The target is the bacterial molybdopterin synthase catalytic subunit: MGEKDSFRSGTKEKGGKMDLSKMIQTVKQHPRYPKMGMIASHLGVVRETSLKGGTVTGIEIEFDEDAIKRIISNTKQKPGIVEVMIETSSGRLNVGDDIMAVVVGGDTREHVFPALIEAVDMIKREGASKSEIRN

The starting antibody Fv, numbered sequentially along each chain, is: VH: QVQLQESGAGLVKPSETLSLTCGVAGGSISNYYWSWIRQPPGKGLEWIGEIDFYGDTNYNPSLKSRVTISVDTSKSQFSLKLSSVTAADTAVYYCARLGSGQEAGPALLYWGQGTLVTVSS VL: DIQMTQSPSILSASVGDRVTITCRASQSIDKFLAWYQQKPGKAPTLVIYDASNLHSGVPSRFSGTESGTEFTLTISSLQPDDFATYYCQQSDDYPFTFGQGTKLEIK

Modelled complex:
Amino acid sequence: MGEKDSFRSGTKEKGGKMDLSKMIQTVKQHPRYPKMGMIASHLGVVRETSLKGGTVTGIEIEFDEDAIKRIISNTKQKPGIVEVMIETSSGRLNVGDDIMAVVVGGDTREHVFPALIEAVDMIKREGASKSEIRN
Amino acid sequence: QVQLQESGAGLVKPSETLSLTCGVAGGSISNYYWSWIRQPPGKGLEWIGEIDFYGDTNYNPSLKSRVTISVDTSKSQFSLKLSSVTAADTAVYYCARLGSGQEAGPALLYWGQGTLVTVSS
Amino acid sequence: DIQMTQSPSILSASVGDRVTITCRASQSIDKFLAWYQQKPGKAPTLVIYDASNLHSGVPSRFSGTESGTEFTLTISSLQPDDFATYYCQQSDDYPFTFGQGTKLEIK
Repeated sequence: MGEKDSFRSGTKEKGGKMDLSKMIQTVKQHPRYPKMGMIASHLGVVRETSLKGGTVTGIEIEFDEDAIKRIISNTKQKPGIVEVMIETSSGRLNVGDDIMAVVVGGDTREHVFPALIEAVDMIKREGASKSEIRN
Repeated sequence: QVQLQESGAGLVKPSETLSLTCGVAGGSISNYYWSWIRQPPGKGLEWIGEIDFYGDTNYNPSLKSRVTISVDTSKSQFSLKLSSVTAADTAVYYCARLGSGQEAGPALLYWGQGTLVTVSS
Repeated sequence: DIQMTQSPSILSASVGDRVTITCRASQSIDKFLAWYQQKPGKAPTLVIYDASNLHSGVPSRFSGTESGTEFTLTISSLQPDDFATYYCQQSDDYPFTFGQGTKLEIK
């Protein structure tokens, strides 16, 4: 019965659990996989503590799909980057739930790690609206 | 076994838009790259462009201003539109699926049968 | 654009001959070159990918080699089924250009 239908930018995981291994395997199926020297990933999870202090029990978050698609396209244009895959969870998430996963495949770590970091920063800045749930 | 089939009008008037659809059977449209290639009668192959499974495209610069490739995963189809056609756009049009990292890489692994589109008054 | 120059344009040969077809890239394309076979009225089919890897189901008399920017398709002992037009294609950088083709025909 295998289901193979997943959007690189549009797979929405219910309940905040993402399958990073499946994302990495999808990246390995890229036709230009032979140009990849590495694959790096970022898994964002809901923390119990805010950067502003206090205790957080969850978040409400909504991702802008058009912004995510633009971030993917821009990141793929960077030197040495072959493929970018982003999955997001919108809605109410509890502490410990997965928020987003970003996978970047490219030629060298000098290209891949900076691209991954910038993509994550851009998602947080332009691709999401978030409010923390306390109590 | 993946099977590709081009469909669309075989006759298009000059200045109009050529529109073709490639139906995909026997496999998933997701997780692959798809391409259009054309061949004028008696001539060689010309790469038109490709699209990945999330809709990002790369086009031949010679056609970029006139070409649109799109994918519809719910119908297991991808399509080609070429605007403002002239007699020079008369060709057999092929759709194709690229290989993957484990099979044939970036080569055009599966091809449709091809469909002749004639641009004529 | 990376230009792919095939030679010869037409090759006449007999069954049993060893034939070679050459494709030259205008710049380095690493190993990212494929060879296709096309018979009249049919779609192309993949023969060789990544310059030298034989596609599944292709007879072992076909082989590919590379040296710098020059790529060669060899058929070691030509069979009747091998008379067709052959195209190379680079897939290193957009647009993914084809060579002009080599028609292999009966002498």

All structures and effects on binding are computed rather than measured, and may be mistaken.

In round 1, heavy-chain p.Gly105Phe is predicted to impair binding severely. The glycine only grazes target Pro31, and the variant cannot be placed reliably on the target. There may be too little room for an aromatic ring here.

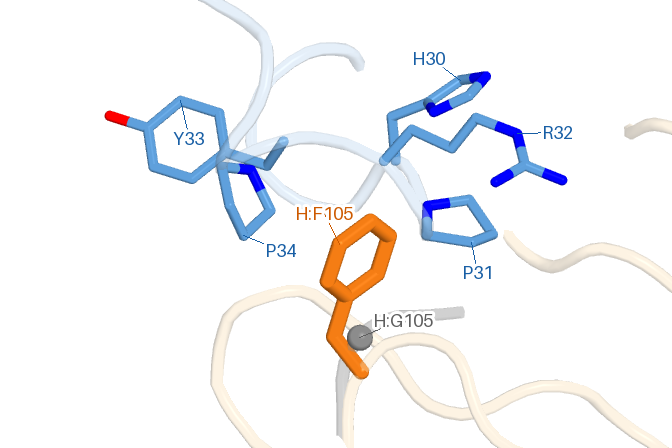
Heavy-chain p.Gly105Phe is shown near target His30 to Pro34, with the old residue gray, the new one orange and the target blue. Only one of the repeated predictions is pictured each time, with dashes for its possible hydrogen bonds; the discussion ignores those that don't recur across predictions.

Round 2, heavy-chain p.Pro106His/light-chain p.Asp92Glu, comes out behind in the prediction. Originally, the proline rests against target Pro31, while the aspartate holds target Lys35 through a salt bridge and a backbone hydrogen bond. The variant's placement is uncertain, and the two effects cannot be separated.

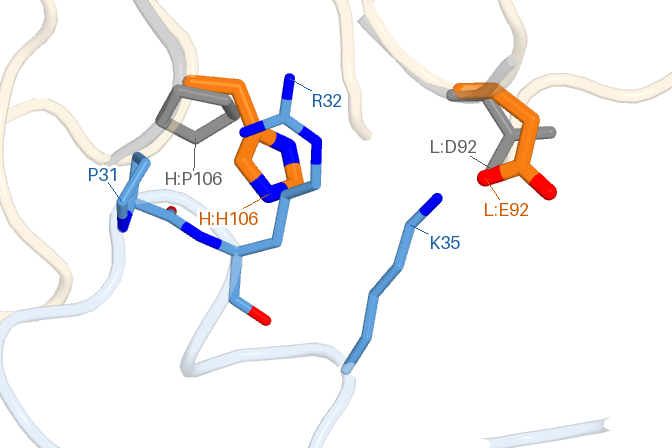
Heavy-chain p.Pro106His/light-chain p.Asp92Glu is overlaid on the earlier pose beside target Pro31, Arg32 and Lys35.

With heavy-chain p.Glu50Gln/p.Ser100Asn in round 3, the modelled interaction gets much weaker. The glutamate forms a salt bridge with target Arg32, and the serine hydrogen-bonds to target Gln29. No dependable pose emerges, but neutralizing the partner of Arg32 is a plausible contributor.

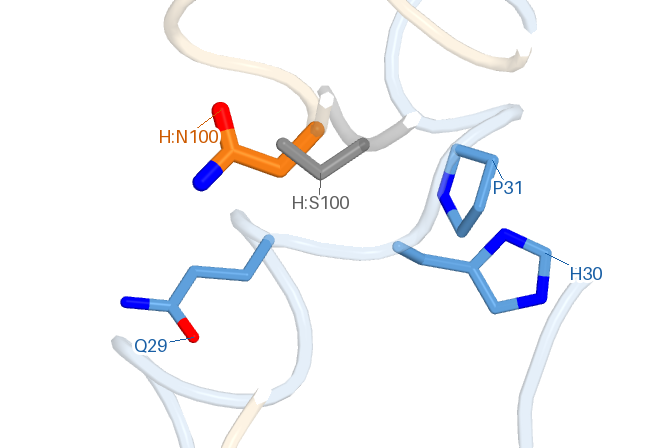
Heavy-chain p.Ser100Asn appears with target Gln29, His30 and Pro31.

Round 4, heavy-chain p.Ser28Trp/p.Asn31Glu, is predicted to be harmful. The serine has no lasting contact, and the asparagine only brushes target Lys4 and Thr26. With the new pose unresolved, these contacts do not explain the result.

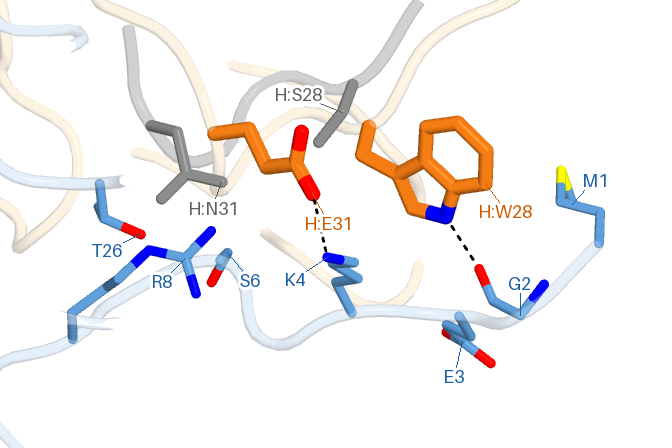
Heavy-chain p.Ser28Trp/p.Asn31Glu is drawn with target residues including Lys4, Arg8 and Thr26.

In round 5, heavy-chain p.Tyr33Arg comes out far behind in the prediction. This CDR-H1 tyrosine hydrogen-bonds to target His30 and Glu83 and lies against His30 and Pro31. The variant has no reliable pose, suggesting that a flexible cation cannot replace the ring and its hydroxyl.

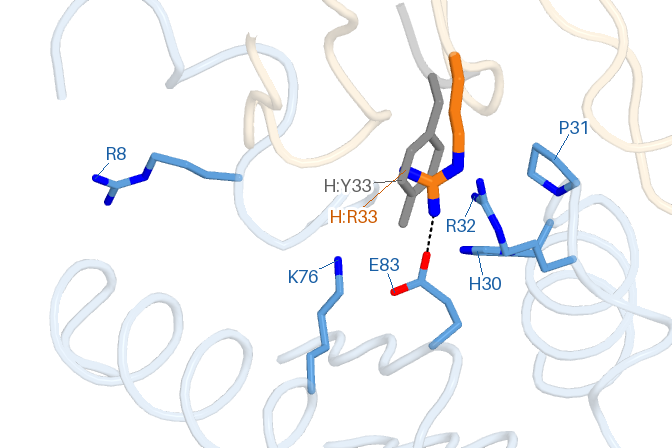
Heavy-chain p.Tyr33Arg is shown among target His30, Pro31, Lys76 and Glu83.

Round 6 combines heavy-chain p.Tyr33Gln/light-chain p.Ser91Tyr and is predicted to impair binding. The same tyrosine is removed, while a serine with marginal contact to target Lys35 becomes much bulkier. The pose is again uncertain, and either change could be responsible.

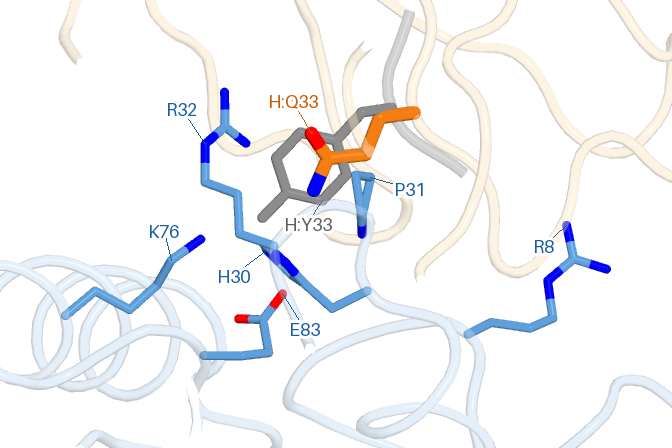
Heavy-chain p.Tyr33Gln appears with target His30, Pro31 and Glu83.

Heavy-chain p.Ser100Gln, in round 7, is predicted to be harmless but brings no gain. Glutamine still touches target Gln29 without the serine's hydrogen bond, so that bond appears dispensable. The starting design remains the baseline.

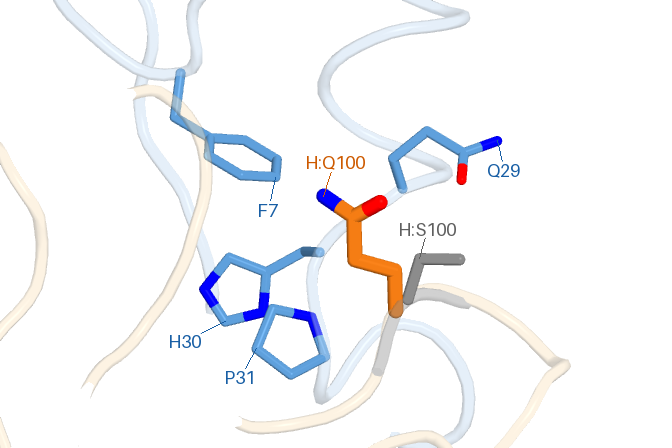
Heavy-chain p.Ser100Gln is drawn near target Phe7, Gln29, His30 and Pro31.

In round 8, heavy-chain p.Asp56Gln/p.Gly101Tyr comes out ahead in the prediction. In CDR-H3, Tyr101 keeps the glycine's backbone hydrogen bond to target Gln29, though not the one to His30, and adds packing against target Pro31, Tyr33 and Pro34. Heavy-chain position 56 makes only glancing contacts before and after. The pose shifts, with heavy-chain Arg97 gaining a salt bridge to target Glu3 and heavy-chain Ser100 releasing target Gln29. Aromatic rings pack well against proline, which makes Tyr101 the likelier contributor, although this round does not isolate it. Both substitutions enter the baseline.

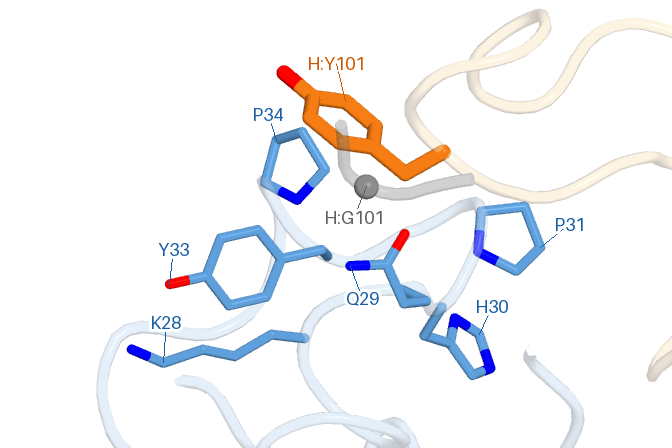
Heavy-chain p.Gly101Tyr is shown with target Gln29, Pro31, Tyr33 and Pro34.

Round 9, heavy-chain p.Asp52Glu/light-chain p.Phe32Val, is predicted to be very harmful. In the baseline, the aspartate pairs with target Lys76 and the phenylalanine covers target Pro34. The variant cannot be positioned with confidence. A longer acid may misalign the salt bridge, and valine may be too short to replace the ring.

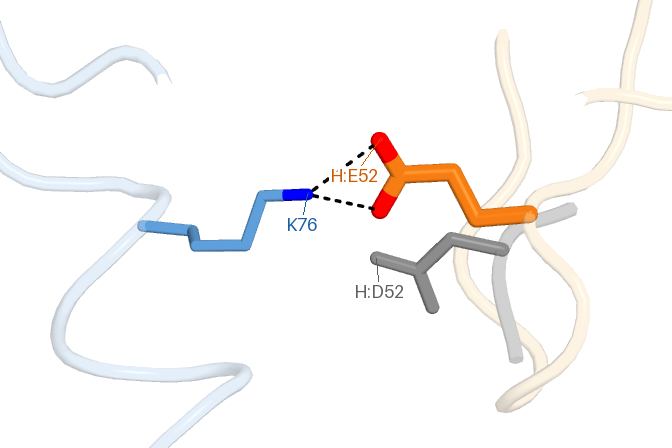
Heavy-chain p.Asp52Glu appears beside target Lys76.

With heavy-chain p.Pro106Gly in round 10, the modelled interaction gets much stronger. The proline only skims target Pro31 and Arg32, and glycine likewise skims Pro31, so the benefit appears indirect. As the pose shifts, heavy-chain Ile29 meets target Phe7, and heavy-chain Asn31 hydrogen-bonds to target Arg8 and contacts Thr26. The salt bridge to target Glu3 is lost, as is packing between heavy-chain Tyr33 and target Arg32. A more flexible CDR-H3 may let the antibody settle more favorably. This variant becomes the baseline.

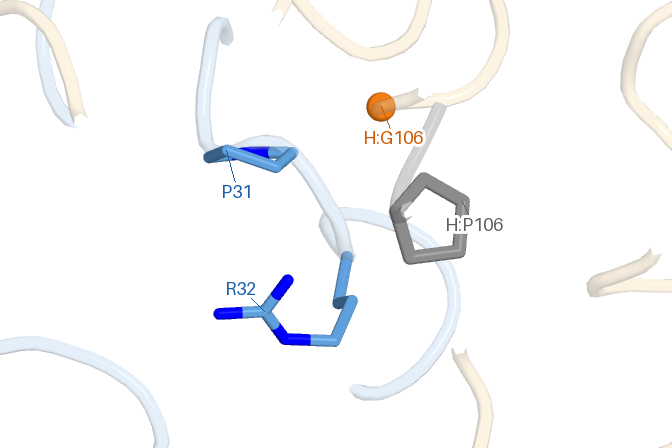
Heavy-chain p.Pro106Gly is drawn near target Pro31 and Arg32.

In round 11, light-chain p.Phe96Trp falls far behind in the prediction. Either ring lies against target Arg32, but heavy-chain Ile29 loses target Phe7, and heavy-chain Phe53 loses target Thr26 and Glu83. The larger indole may disturb the fit across the interface.

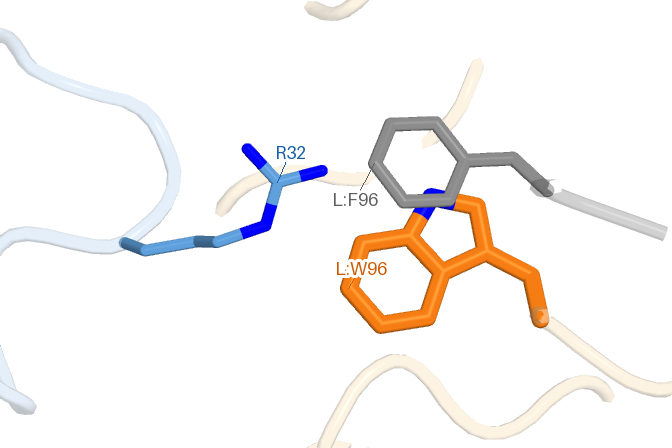
Light-chain p.Phe96Trp is shown beside target Arg32.

Round 12, heavy-chain p.Tyr54Arg, is predicted to impair binding. This CDR-H2 tyrosine nestles against target Arg8, Ile72 and Met85, hydrogen-bonding to Arg8 and the Ile86 backbone. In a shifted pose, arginine forms a salt bridge with target Glu83 and a hydrogen bond to the Val84 backbone, but approaches the positively charged Lys76. Repulsion and lost packing probably outweigh the new bonds.

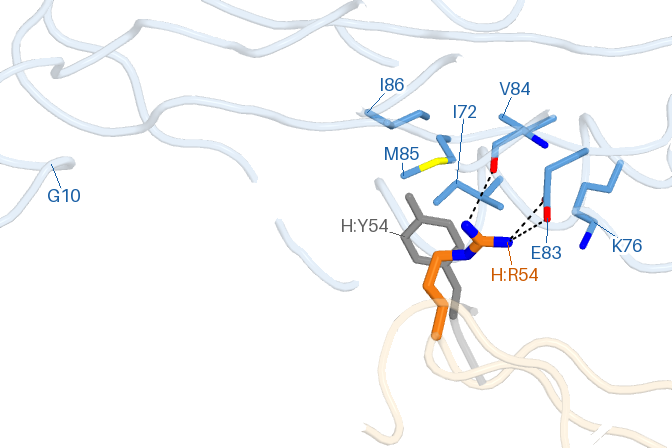
Heavy-chain p.Tyr54Arg appears among target Ile72, Lys76, Glu83, Val84 and Met85.

Heavy-chain p.Gly99Leu makes the modelled interaction much weaker in round 13. Both residues hardly reach target Pro31, so local contacts offer no explanation. Elsewhere, heavy-chain Ile29 and Val71 lose target Phe7, perhaps because leucine alters how CDR-H3 seats the antibody.

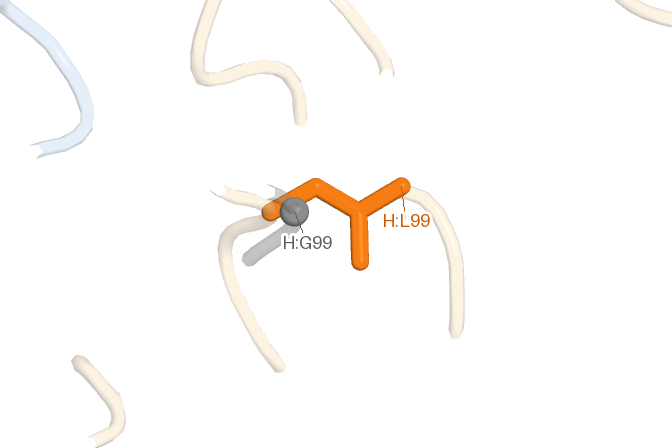
Heavy-chain p.Gly99Leu is shown with no target residue close enough to draw.

In round 14, heavy-chain p.Tyr33Gln/light-chain p.Phe96Glu is predicted to be strongly harmful. Glutamine retains contact with target Pro31 but lacks the tyrosine's hydrogen bonds to His30, Lys76 and Glu83. Glutamate replaces ring packing against target Arg32 with a salt bridge. The new charge pair apparently cannot compensate for removing both aromatic residues, though their separate costs are unknown.

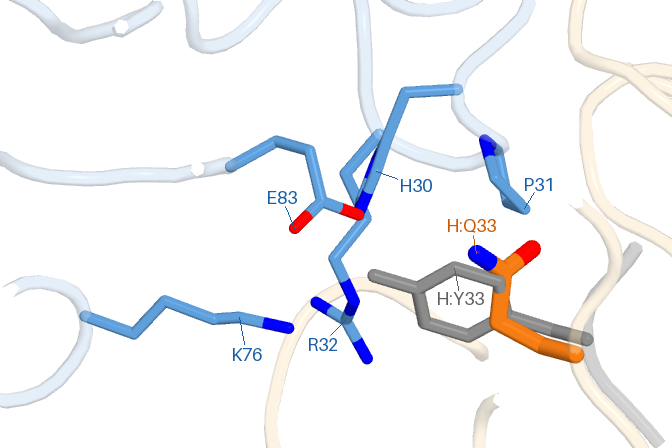
Heavy-chain p.Tyr33Gln is drawn with target His30, Pro31, Arg32, Lys76 and Glu83.

Round 15, heavy-chain p.Ser100Asp/light-chain p.Phe32Val, comes out far behind in the prediction. Aspartate preserves the serine's contact with target Gln29, whereas valine gives up the phenylalanine's packing against target Arg32, Pro34 and Lys35. The missing ring is the likelier cause, consistent with round 9, but neither round tests it alone.

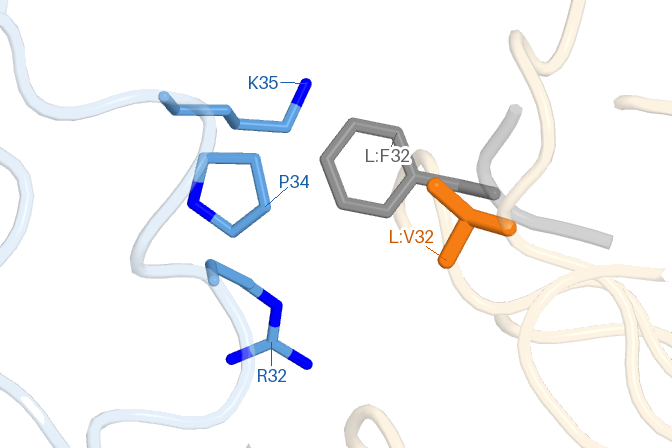
Light-chain p.Phe32Val appears with target Arg32, Pro34 and Lys35.

With heavy-chain p.Tyr54Ser/p.Tyr101Gly in round 16, the modelled interaction gets far weaker. In a shifted pose, serine touches target Phe7 and Arg8 but lacks the tyrosine's contacts with Ile72, Met85 and Ile86. Glycine only brushes the target stretch around Tyr33 and Pro34. Lost packing at both sites probably contributes.

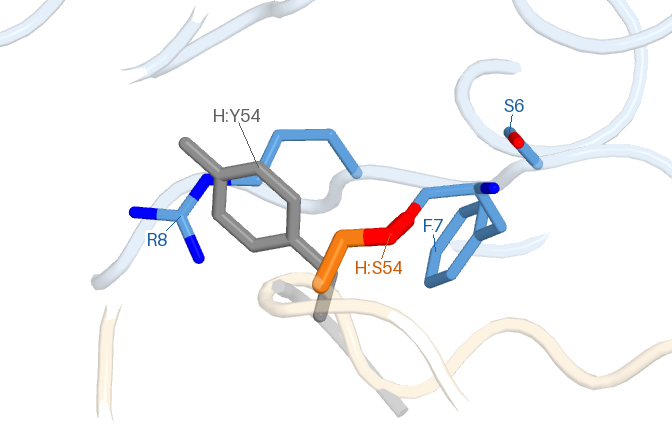
Heavy-chain p.Tyr54Ser is shown near target Ser6, Phe7 and Arg8, with the earlier binder overlaid on the new pose.

In round 17, heavy-chain p.Tyr54Arg/p.Tyr101Gly is predicted to impair binding greatly. Arginine repeats its contacts from round 12. Glycine keeps the backbone hydrogen bonds to target Gln29 and His30 but loses packing against Pro31, Tyr33 and Pro34. The setback exceeds that of arginine alone, supporting a contribution from the heavy-chain Tyr101 ring.

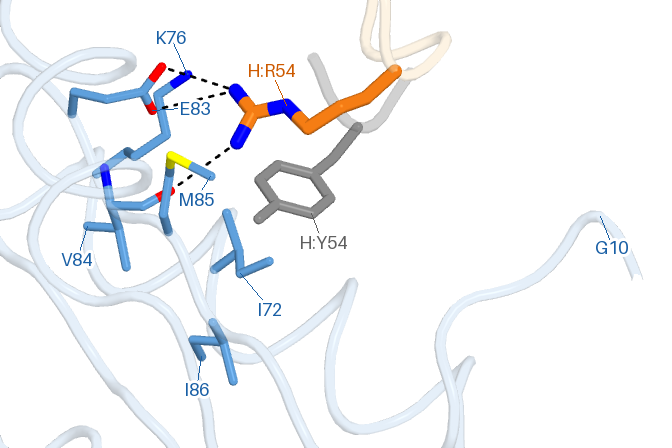
Heavy-chain p.Tyr54Arg is drawn near target Lys76, Glu83, Val84 and Ile86.

The best design overall is that of round 10, carrying heavy-chain p.Asp56Gln/p.Gly101Tyr/p.Pro106Gly. It comes out far ahead of the start in the prediction and has a confidently modelled interface.

Its sequence is: VH: QVQLQESGAGLVKPSETLSLTCGVAGGSISNYYWSWIRQPPGKGLEWIGEIDFYGQTNYNPSLKSRVTISVDTSKSQFSLKLSSVTAADTAVYYCARLGSYQEAGGALLYWGQGTLVTVSS VL: DIQMTQSPSILSASVGDRVTITCRASQSIDKFLAWYQQKPGKAPTLVIYDASNLHSGVPSRFSGTESGTEFTLTISSLQPDDFATYYCQQSDDYPFTFGQGTKLEIK

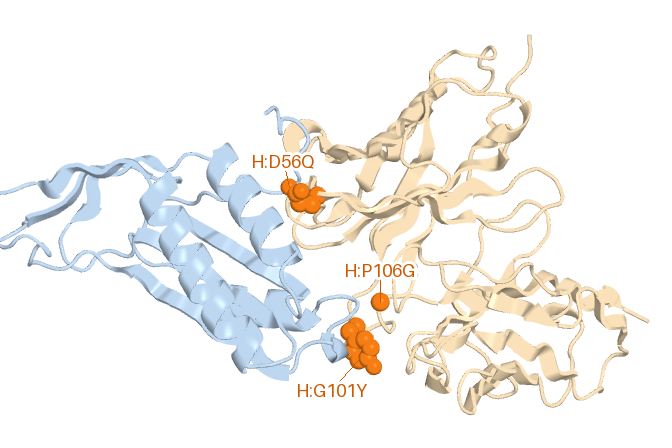
The final complex shows the target in pale blue and the binder in pale orange, with side chains that differ from the start as orange spheres.

Against this target, the predictions favor aromatic packing around the stretch from Gln29 to Lys35. Heavy-chain Tyr33 and Tyr101 and light-chain Phe32 and Phe96 supply it, with heavy-chain Tyr33 also forming hydrogen bonds to target His30, Lys76 and Glu83. A second target patch, around Arg8, Ile72 and Met85, takes the rings of heavy-chain Phe53 and Tyr54, while heavy-chain Ile29, Trp34, Val71 and Thr73 meet target Phe7.

The favored model also retains acids at heavy-chain Glu50 and Asp52 and light-chain Asp92, facing target Arg32, Lys76 and Lys35 respectively, although none is tested alone. Glycine is preferred to the alternatives tried at heavy-chain positions 99, 105 and 106, whereas position 100 tolerates glutamine. The predictions disfavor adding bulk at those glycines, enlarging light-chain Phe96, and exchanging interface rings for small or charged side chains, even when a new salt bridge results.